# Shaping a minibinder against a deazaflavin-dependent oxidoreductase

A tryptophan stands out at this site, set in a helix near the target's N-terminus among methionines, leucines and basic residues. The target is a nitroreductase family deazaflavin-dependent oxidoreductase from Actinomycetota, possibly just one domain of it, and the binder is a 76-residue miniprotein.

Target: MNNRTKMRLQWRMHKLVWNLSGGRLGRRIGEMPVVELITTGRKSGQERQILITFLEDDGGPILIGTNAGLDRDPAWVHNLRANPTARARWNGTWRTVQGVELAGTERAAAWQAAVDAFAGYADYAAGLTRTVPIVQLRPA

Starting binder: GLEGLSPEERAEMVAYVERSVEALAGLDDDEDIDAYSDRWFAGGIPDDEEDADEEEDRIYEALKRLALRRLERALA

Predicted structure:
């Protein structure tokens, strides 16, 4: 079984624990906190649930779209670009948010903070031909 | 869902997830199960719904059935 399949199965087991516990278990992966994000599928229009680690910030969770090293942007990024209004739950509270893709110096600062928190982001990015998108979930 | 699980039952859920990760990682003595889990989850979680295939789905359903059976036994 290849490493990508192992990682995806590990993620699915994490979602199982999260869903069975009503979001009380699995709130951290390593030292990174987890947010539950409900986007609108770009093609289907259906709600799409994801769980993802985030960087804490006063303006709302910052999400790093490394997509575990795949050389394409994750689906949640495409969904937020098409419909930036989403629902997210962190620290036990649901909020309506706007997904704002960071640019310029704001993105550069967020990227550095991500690498400082987990050096593995730099490892993922080293093999990519794309610029890793960084999206902040800003409460409405 | 399993609302009302005690702290002990929650600890068992976490331990089960860790054991299933160990089984998924294989038997490579040079790789630590905890380090493997932290490295791959915290470093960027893939968007699994668009990339999953039928074999991965079968493996996941087997893992899920095993996890649910362990929880049912713990509640009995």
């Amino acid at each position: 079984m290849n490493n990508r399949t192992k990682m995806r199965l590990q993620w699915r087991m994490h979602k199982l624990v999260w869903n069975l516990s009503g979001g009380r278990l699995g709130r951290r992966i390593g030292e990174m906190p987890v947010v539950e994000l409900i986007t609108t599928g770009r093609k289907s229009g259906q709600e799409r649930q994801i769980l993802i680690t985030f960087l804490e910030d006063d303006g709302g969770p910052i999400l790093i779209g490394t997509n575990a090293g795949l050389d394409r942007d994750p689906a949640w990024v495409h969904n937020l670009r098409a419909n930036p209004t989403a629902r997210a739950r962190w620290n036990g509270t649901w909020r309506t948010v706007q997904g704002v893709e960071l640019a310029g110096t704001e993105r550069a600062a967020a990227w550095q903070a991500a690498v400082d928190a987990f050096a593995g982001y730099a490892d993922y990015a080293a093999g990519l031909t794309r610029t890793v998108p960084i999206v902040q979930l800003r409460p409405a | 869902g399993l609302e009302g699980l005690s702290p002990e039952e929650r600890a068992e859920m976490v331990a089960y997830v860790e054991r299933s990760v160990e089984a998924l990682a294989g038997l490579d003595d040079d790789e630590d199960i905890d380090a493997y889990s932290d490295r791959w989850f915290a470093g960027g979680i893939p968007d699994d719904e668009e990339d999953a295939d039928e074999e991965e789905d079968r493996i996941y359903e087997a893992l899920k059935r095993l996890a649910l059976r362990r929880l049912e036994r713990a509640l009995a």

Each round makes one or more substitutions in the running best and is compared with it. Every structure here, and every rise, fall or tie in binding, is computed rather than measured.

## Round 1: P46A

If I had to sum up the predicted effect of P46A in a word, it'd be "better". The binder's loop proline packs against target M7, R8 and A68, while alanine only grazes W11, I50, L51 and W76. Binder I45 takes over M7 and A68, although D47 loses its hydrogen bonds to the target backbone. Removing the rigid ring may let the loop settle differently. P46A joins the running best.

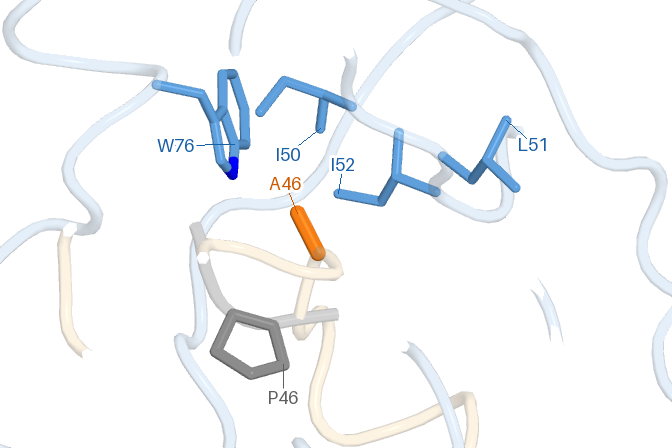
P46A near target I50, L51, I52 and W76, with the old binder laid onto the new pose, the old side chain gray, the new one orange and target residues blue. These views use one predicted model apiece and draw its polar contacts as dashes; the text follows the consensus of the predictions, so the two can differ.

## Round 2: A42L

Where A42L is made, the binder's predicted affinity is preserved. Alanine in the binder's first helix already rests on target F118, and leucine does the same. The extra bulk apparently finds little more to grip, so alanine stays.

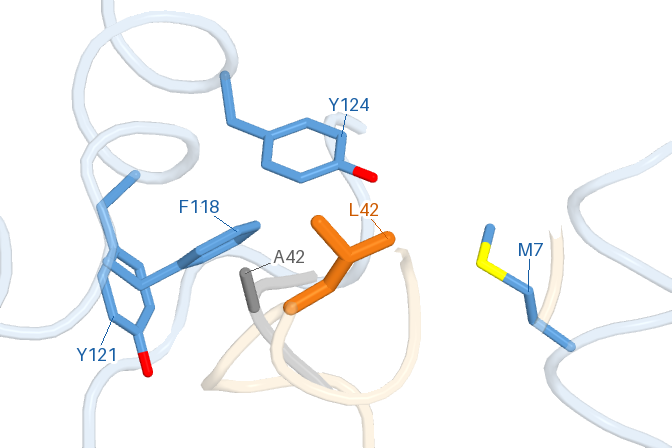
A42L with target M7, F118, Y121 and Y124.

## Round 3: R39P+E50L+D51L+L71M

The binder is changed by R39P+E50L+D51L+L71M, and what follows in the prediction is severely impaired binding. Position 39, in the first helix, trades a backbone hydrogen bond to target Y124 for packing on F118. In the binder's loop, E50 gives up target A75 and D51 its salt bridge with R72. Position 71 loses a faint touch on target L20, and the pose shifts.

A proline within a helix and leucines in place of loop charges are both plausible culprits, but I can't separate them. The set is dropped.

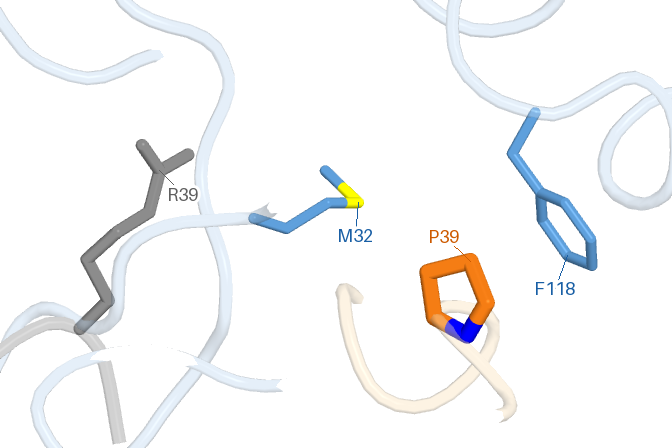
R39P near target M32 and F118, with the old binder laid onto the new pose.

## Round 4: Y60W

The predicted binding call for Y60W is a gain. Tyrosine in the binder's second helix packs only on target R12, whereas tryptophan spans L9, R12, M13 and L16. Binder V17 and A67 also pick up target M13. The broader ring probably suits this stripe of hydrophobic side chains, with the arginine's aliphatic stem as part of the surface. Y60W carries forward.

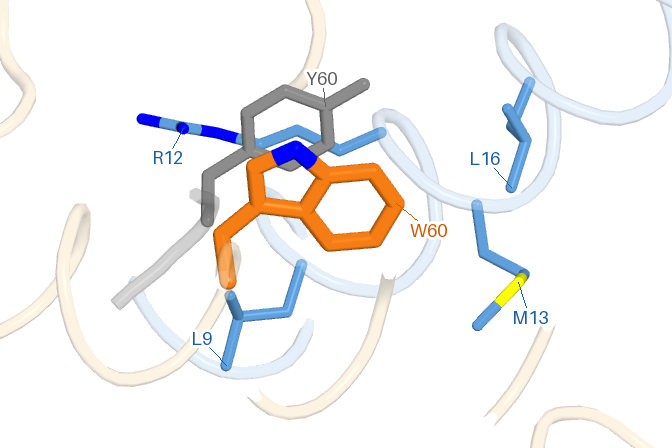
Y60W with target L9, R12, M13 and L16.

## Round 5: L5F

The binder is altered by L5F, and its modelled grip is thereby loosened a great deal. Leucine in the binder's N-terminal loop sits against target S21 and L25. Phenylalanine ends up on target M1 in a shifted pose, and the backbone hydrogen bond between binder L2 and target L20 disappears. My guess is that the ring doesn't fit the leucine's spot. L5 stays.

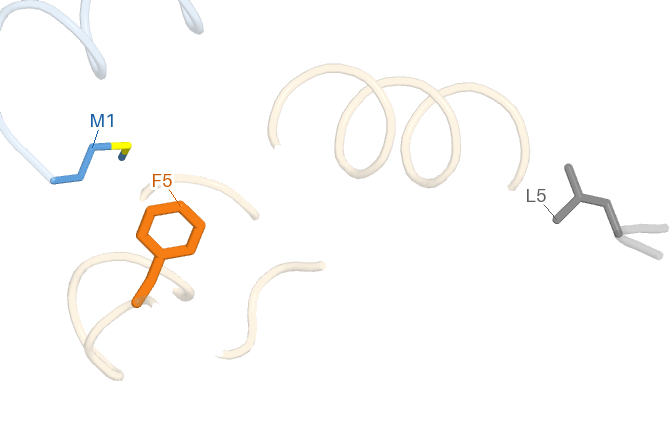
L5F beside target M1, with the old binder laid onto the new pose.

## Round 6: Y16I

In a word, the prediction for Y16I is "worse". This binder loop tyrosine hydrogen-bonds to target Q10 and H14 and packs on H14 and V17. Isoleucine keeps no lasting contact, presumably because it has neither the reach nor the hydroxyl. The running best keeps Y16.

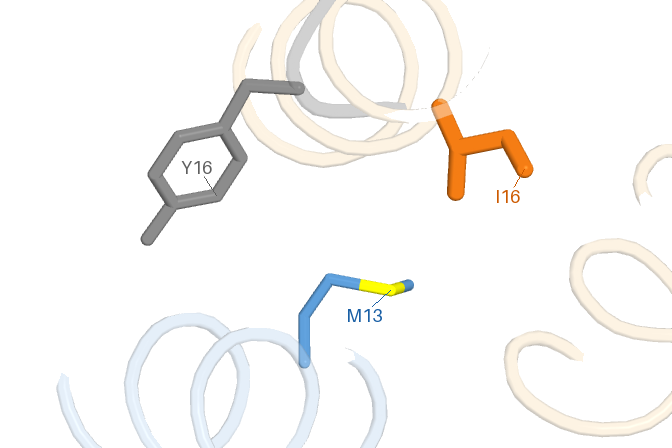
Y16I near target M13, with the old binder laid onto the new pose.

## Round 7: Y36N

With Y36N in place, computed affinity holds about level. The tyrosine, in the binder's first helix, only brushes target Y124, and asparagine has no stable partner. Nearby contacts reshuffle, with binder W40 gaining target K6 and binder A42 losing F118 and Y121. The tyrosine seems to contribute little, but the tie leaves it in place.

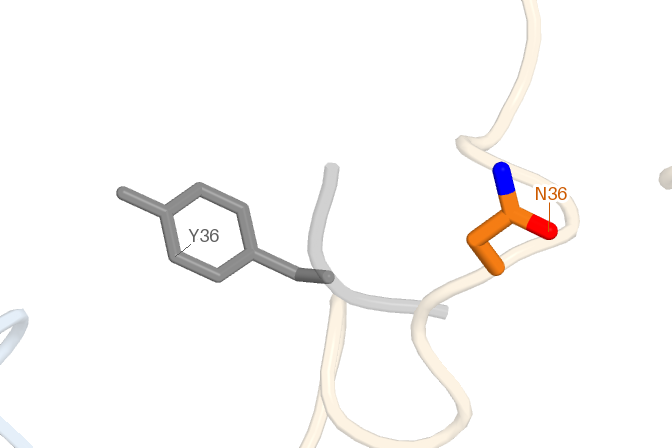
Y36N, with the old binder laid onto the new pose and no target residue close enough to draw.

## Round 8: E56K

E56K changes the binder's second helix, and the expected result is impaired binding. Glutamate packs on target T5 and R8 and forms salt bridges with R8 and R12. Lysine retains only T5. Reversing the charge removes an attraction and likely adds repulsion from those arginines, so E56 remains.

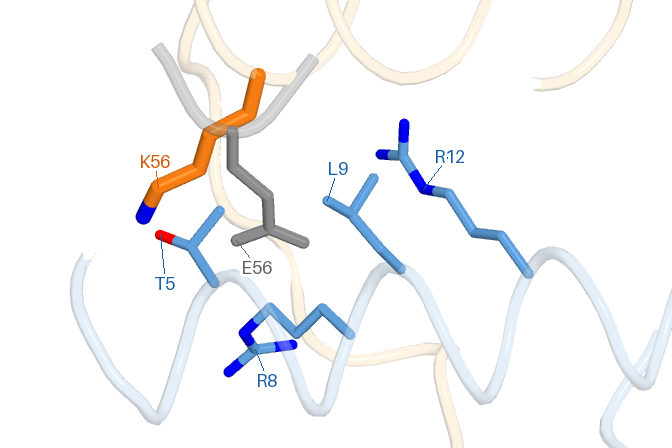
E56K with target T5, R8, L9 and R12.

## Round 9: A23W+Y36F+F41M+A42P

For A23W+Y36F+F41M+A42P, the computed call is a gain. Binder loop position 23 goes from no steady contact to packing on target Q10. In the first helix, F36 lies on target N3, K6 and M7, where tyrosine merely skimmed Y124.

Binder M41 keeps the phenylalanine's contact with target I29, adds M7, Q10 and W11, and makes a backbone hydrogen bond to W11. Binder A42 was resting on target F118, Y121 and Y124. Proline packs on I29, M32, T53 and F118, with backbone hydrogen bonds to T53 and Y121.

A flexible methionine beside a compact ring plausibly fills this largely hydrophobic area better, though no single substitution can claim the credit. All of them enter the running best.

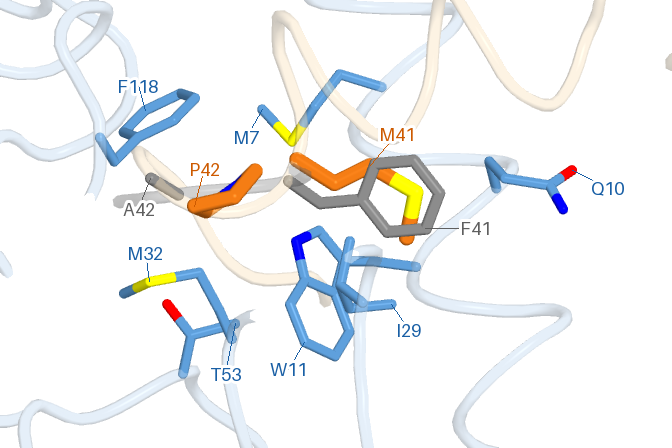
A42P and F41M with target M7, Q10, W11, I29, M32, T53 and F118.

## Round 10: Y16I+I33L+P42A+G43S

Y16I+I33L+P42A+G43S alters the binder, and its predicted grip loosens. Binder position 16 loses target H14 and hardly reaches V17, while position 33 grazes Q10 either way. Binder A42 leaves the proline's partners, target I29, M32, T53 and F118, for T66, G120, Y121 and Y124. Binder S43 keeps the glycine's backbone bonds to target T66 and A68, adds one to N67, and packs on M7, A68 and Y124.

Y16I was unfavorable alone, so the loss doesn't by itself implicate the other substitutions. None is kept.

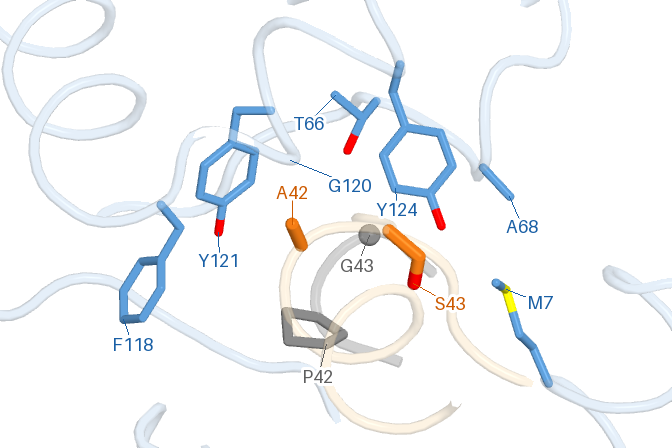
G43S and P42A with target M7, T66, A68, F118, G120, Y121 and Y124.

## Round 11: Y16I+F36Y+R39Y+P42G

If I had to sum up the prediction for Y16I+F36Y+R39Y+P42G, it'd be "much worse". Binder position 16 again loses target H14, and position 36 moves from N3, K6 and M7 to Q10. Binder position 39 exchanges a salt bridge with target D123 for packing on M7, Q10 and W11. Binder G42 makes backbone bonds to target T66, N67 and A68 but replaces none of the proline's packing.

The pose shifts, which suggests that the first helix has lost its seating, though Y16I again muddies the attribution. The running best stands.

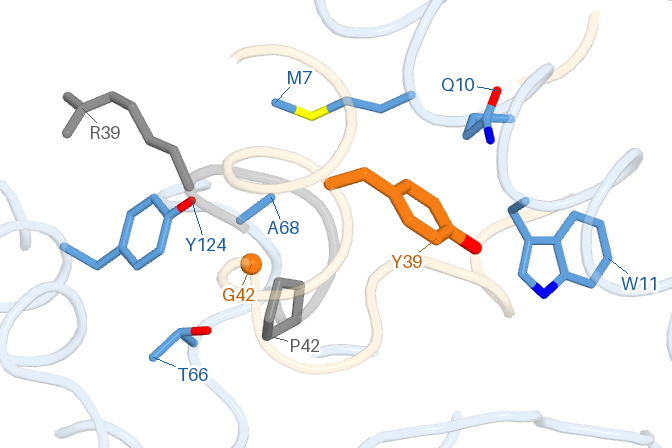
P42G and R39Y near target M7, Q10, W11, T66, A68 and Y124, with the old binder laid onto the new pose.

## Round 12: L27I

Where L27I is made, modelled affinity barely moves. Both side chains pack on target M1 from a binder loop, and this chain-end contact seems indifferent to where the side chain branches. Leucine stays.

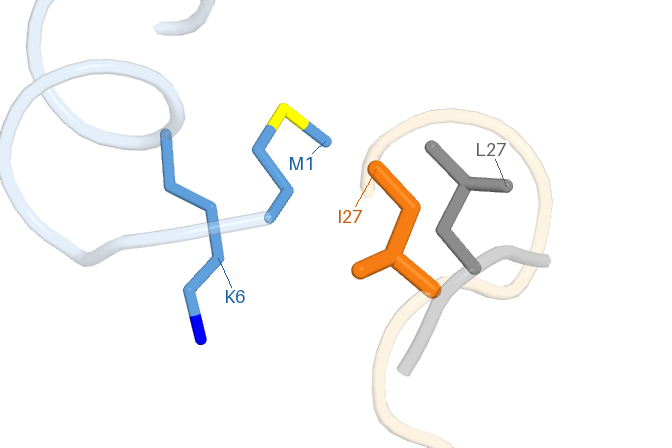
L27I with target M1 and K6.

## Round 13: Y16E

The binder is changed by Y16E, and a large impairment of binding is predicted. Glutamate keeps neither the tyrosine's hydrogen bond to target H14 nor its packing on H14 and V17. Farther off, binder L2 loses its backbone bond to target L20, and binder E31 its salt bridge with K6.

With both a hydrophobic and a charged replacement faring worse, I infer that the site favors tyrosine's combination of ring and hydroxyl. Y16 is retained.

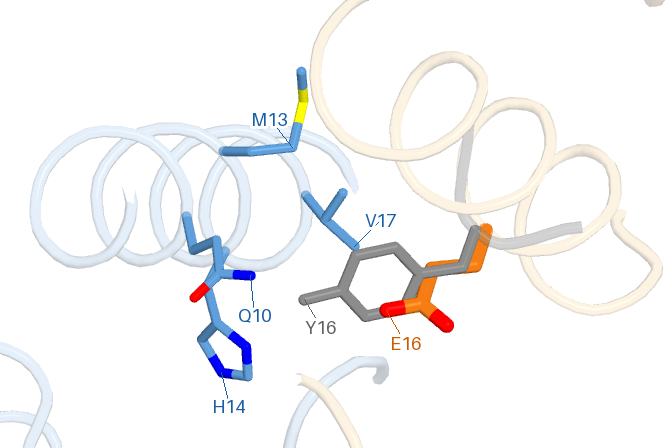
Y16E with target Q10, M13, H14 and V17.

## Round 14: L24Y

The predicted call for L24Y is no real change. Leucine in this binder loop packs on target K6 and L9. Tyrosine keeps L9 and hydrogen-bonds to Q10, including its backbone. However, binder W23 loses target Q10 and binder E31 loses K6, so the gains and losses may simply cancel. L24Y isn't adopted.

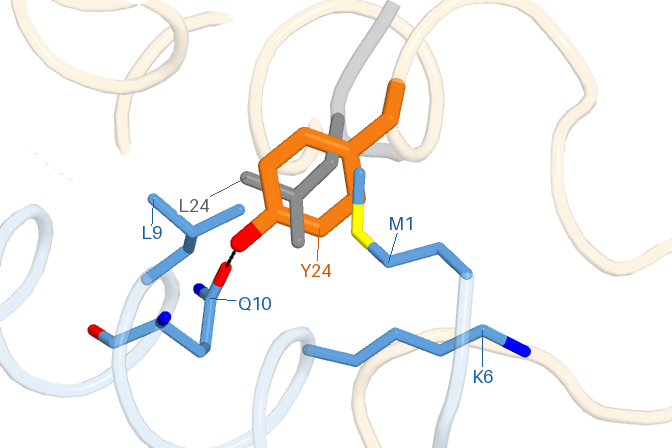
L24Y with target M1, K6, L9 and Q10.

## Round 15: D57M

The binder is altered by D57M, and its computed grip is kept about as it was. Aspartate in the second helix forms a salt bridge with target R12, while methionine packs against that arginine. Binder E56 loses its own bridge to R12 as well.

Charge pairing with R12 therefore looks replaceable, hinting that E56K suffered more from losing target R8 or from repulsion. D57 stays.

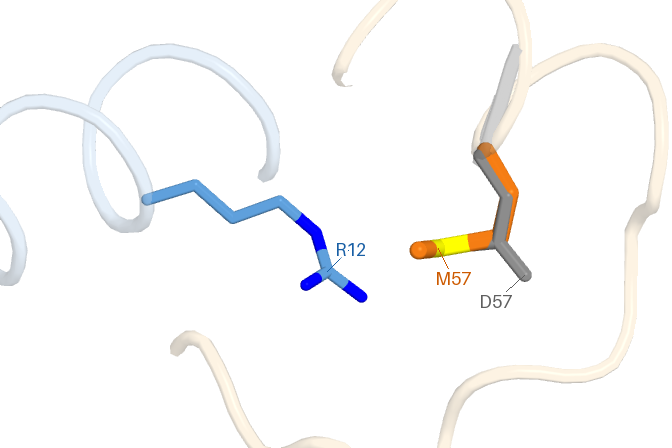
D57M beside target R12.

## Round 16: E9K+I45F+E49A+L68R

My summary of the prediction for E9K+I45F+E49A+L68R is "far worse". In the binder's loops, E9 loses its salt bridge with target R24 and its packing on L25, and E49 loses its bridge with R48. Binder position 45 moves from target I52 to M7, R8, W11 and L70, while position 68, in the second helix, moves from L16 to L20.

The pose shifts, and binder L2 and L5 lose their holds. Adding positive charge against this basic surface may be responsible, but so may the bulkier phenylalanine. The set is discarded.

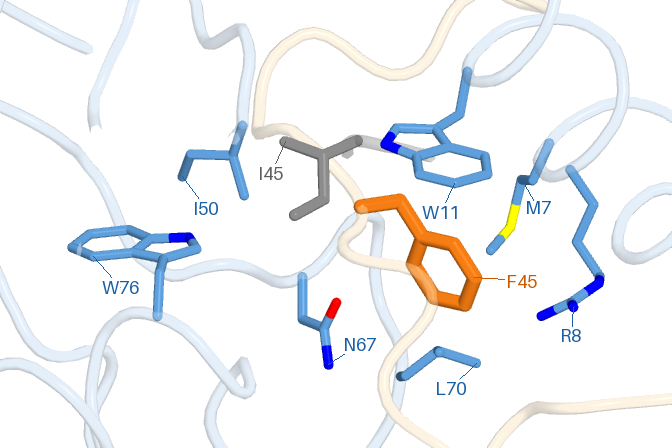
I45F with target M7, R8, W11, I50, N67, L70 and W76.

## Round 17: L68I

Where L68I is made, predicted affinity slips. Leucine in the binder's second helix packs on target L16, and isoleucine has no consistent contact. Distant contacts go too, including binder L5 with target R24 and binder F36 with N3. A beta-branched residue may sit less comfortably in this helix. L68 is kept.

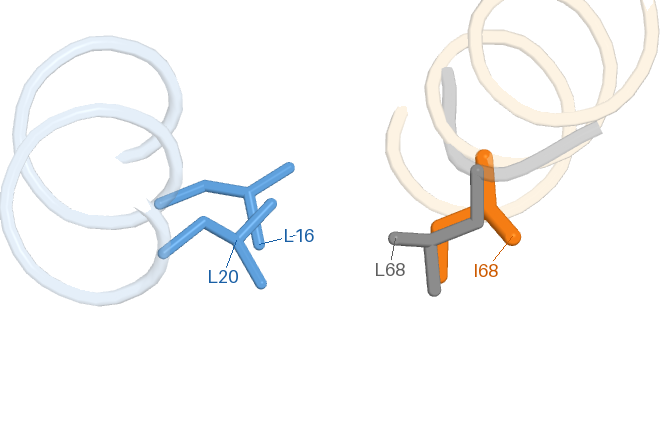
L68I with target L16 and L20.

## Round 18: L68E

L68E changes the binder, with no net effect on predicted binding. Glutamate also loses target L16, while binder L24 gains target M1. Losing L16 thus can't by itself explain the isoleucine result. Glutamate's greater helix propensity or its charge might matter, but the contacts don't settle it. The running best is unchanged.

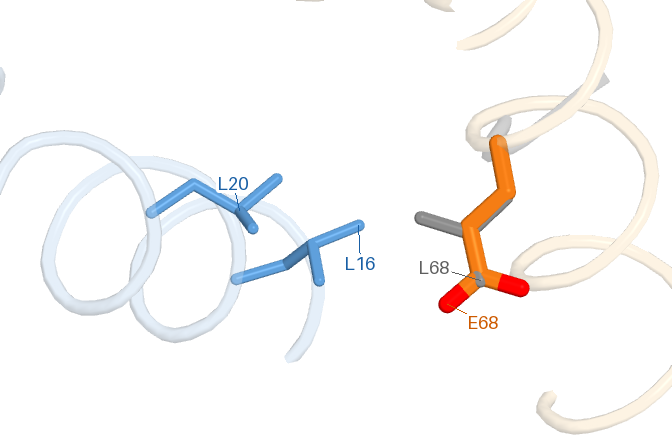
L68E with target L16 and L20.

## What the target wants

The overall best is the round 9 design, carrying A23W+Y36F+F41M+A42P+P46A+Y60W. It is predicted to bind far better than the start, with a confidently modelled interface.

Final binder: GLEGLSPEERAEMVAYVERSVEWLAGLDDDEDIDAFSDRWMPGGIADDEEDADEEEDRIWEALKRLALRRLERALA

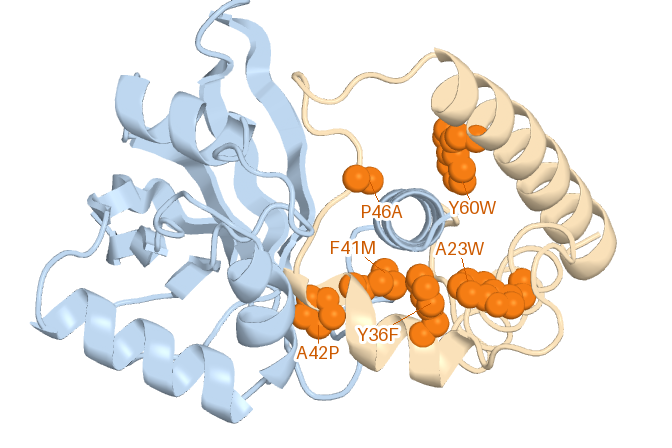
The final complex, with the target pale blue, the binder pale orange and side chains that differ from the start as orange spheres.

The predictions favor hydrophobic coverage of the target's N-terminal helix. The clearest cases are tryptophan at binder position 60, across target L9, R12, M13 and L16, and tyrosine at binder position 16, against target H14 and V17. Leucine is preferred to phenylalanine at binder position 5, beside target S21 and L25.

They also favor binder W23, F36, M41 and P42 as a group, with M41 reaching target W11 and P42 nestled among target I29, M32, T53 and F118. In the loop that follows, alanine is preferred to proline at binder position 46.

For charge, they favor glutamate at binder position 56, facing target R8 and R12. Binder positions 24, 27 and 57 tolerate the alternatives tried, and position 68 accepts glutamate.

The predictions argue against lysine at binder position 56, isoleucine or glutamate at 16, and isoleucine at 68. Stripping acidic residues from the binder's loops also looks risky, though that was only tried in combinations. Be wary of anything that dislodges the binder's N-terminal loop, since every large predicted loss comes with broken contacts at binder L2 or L5.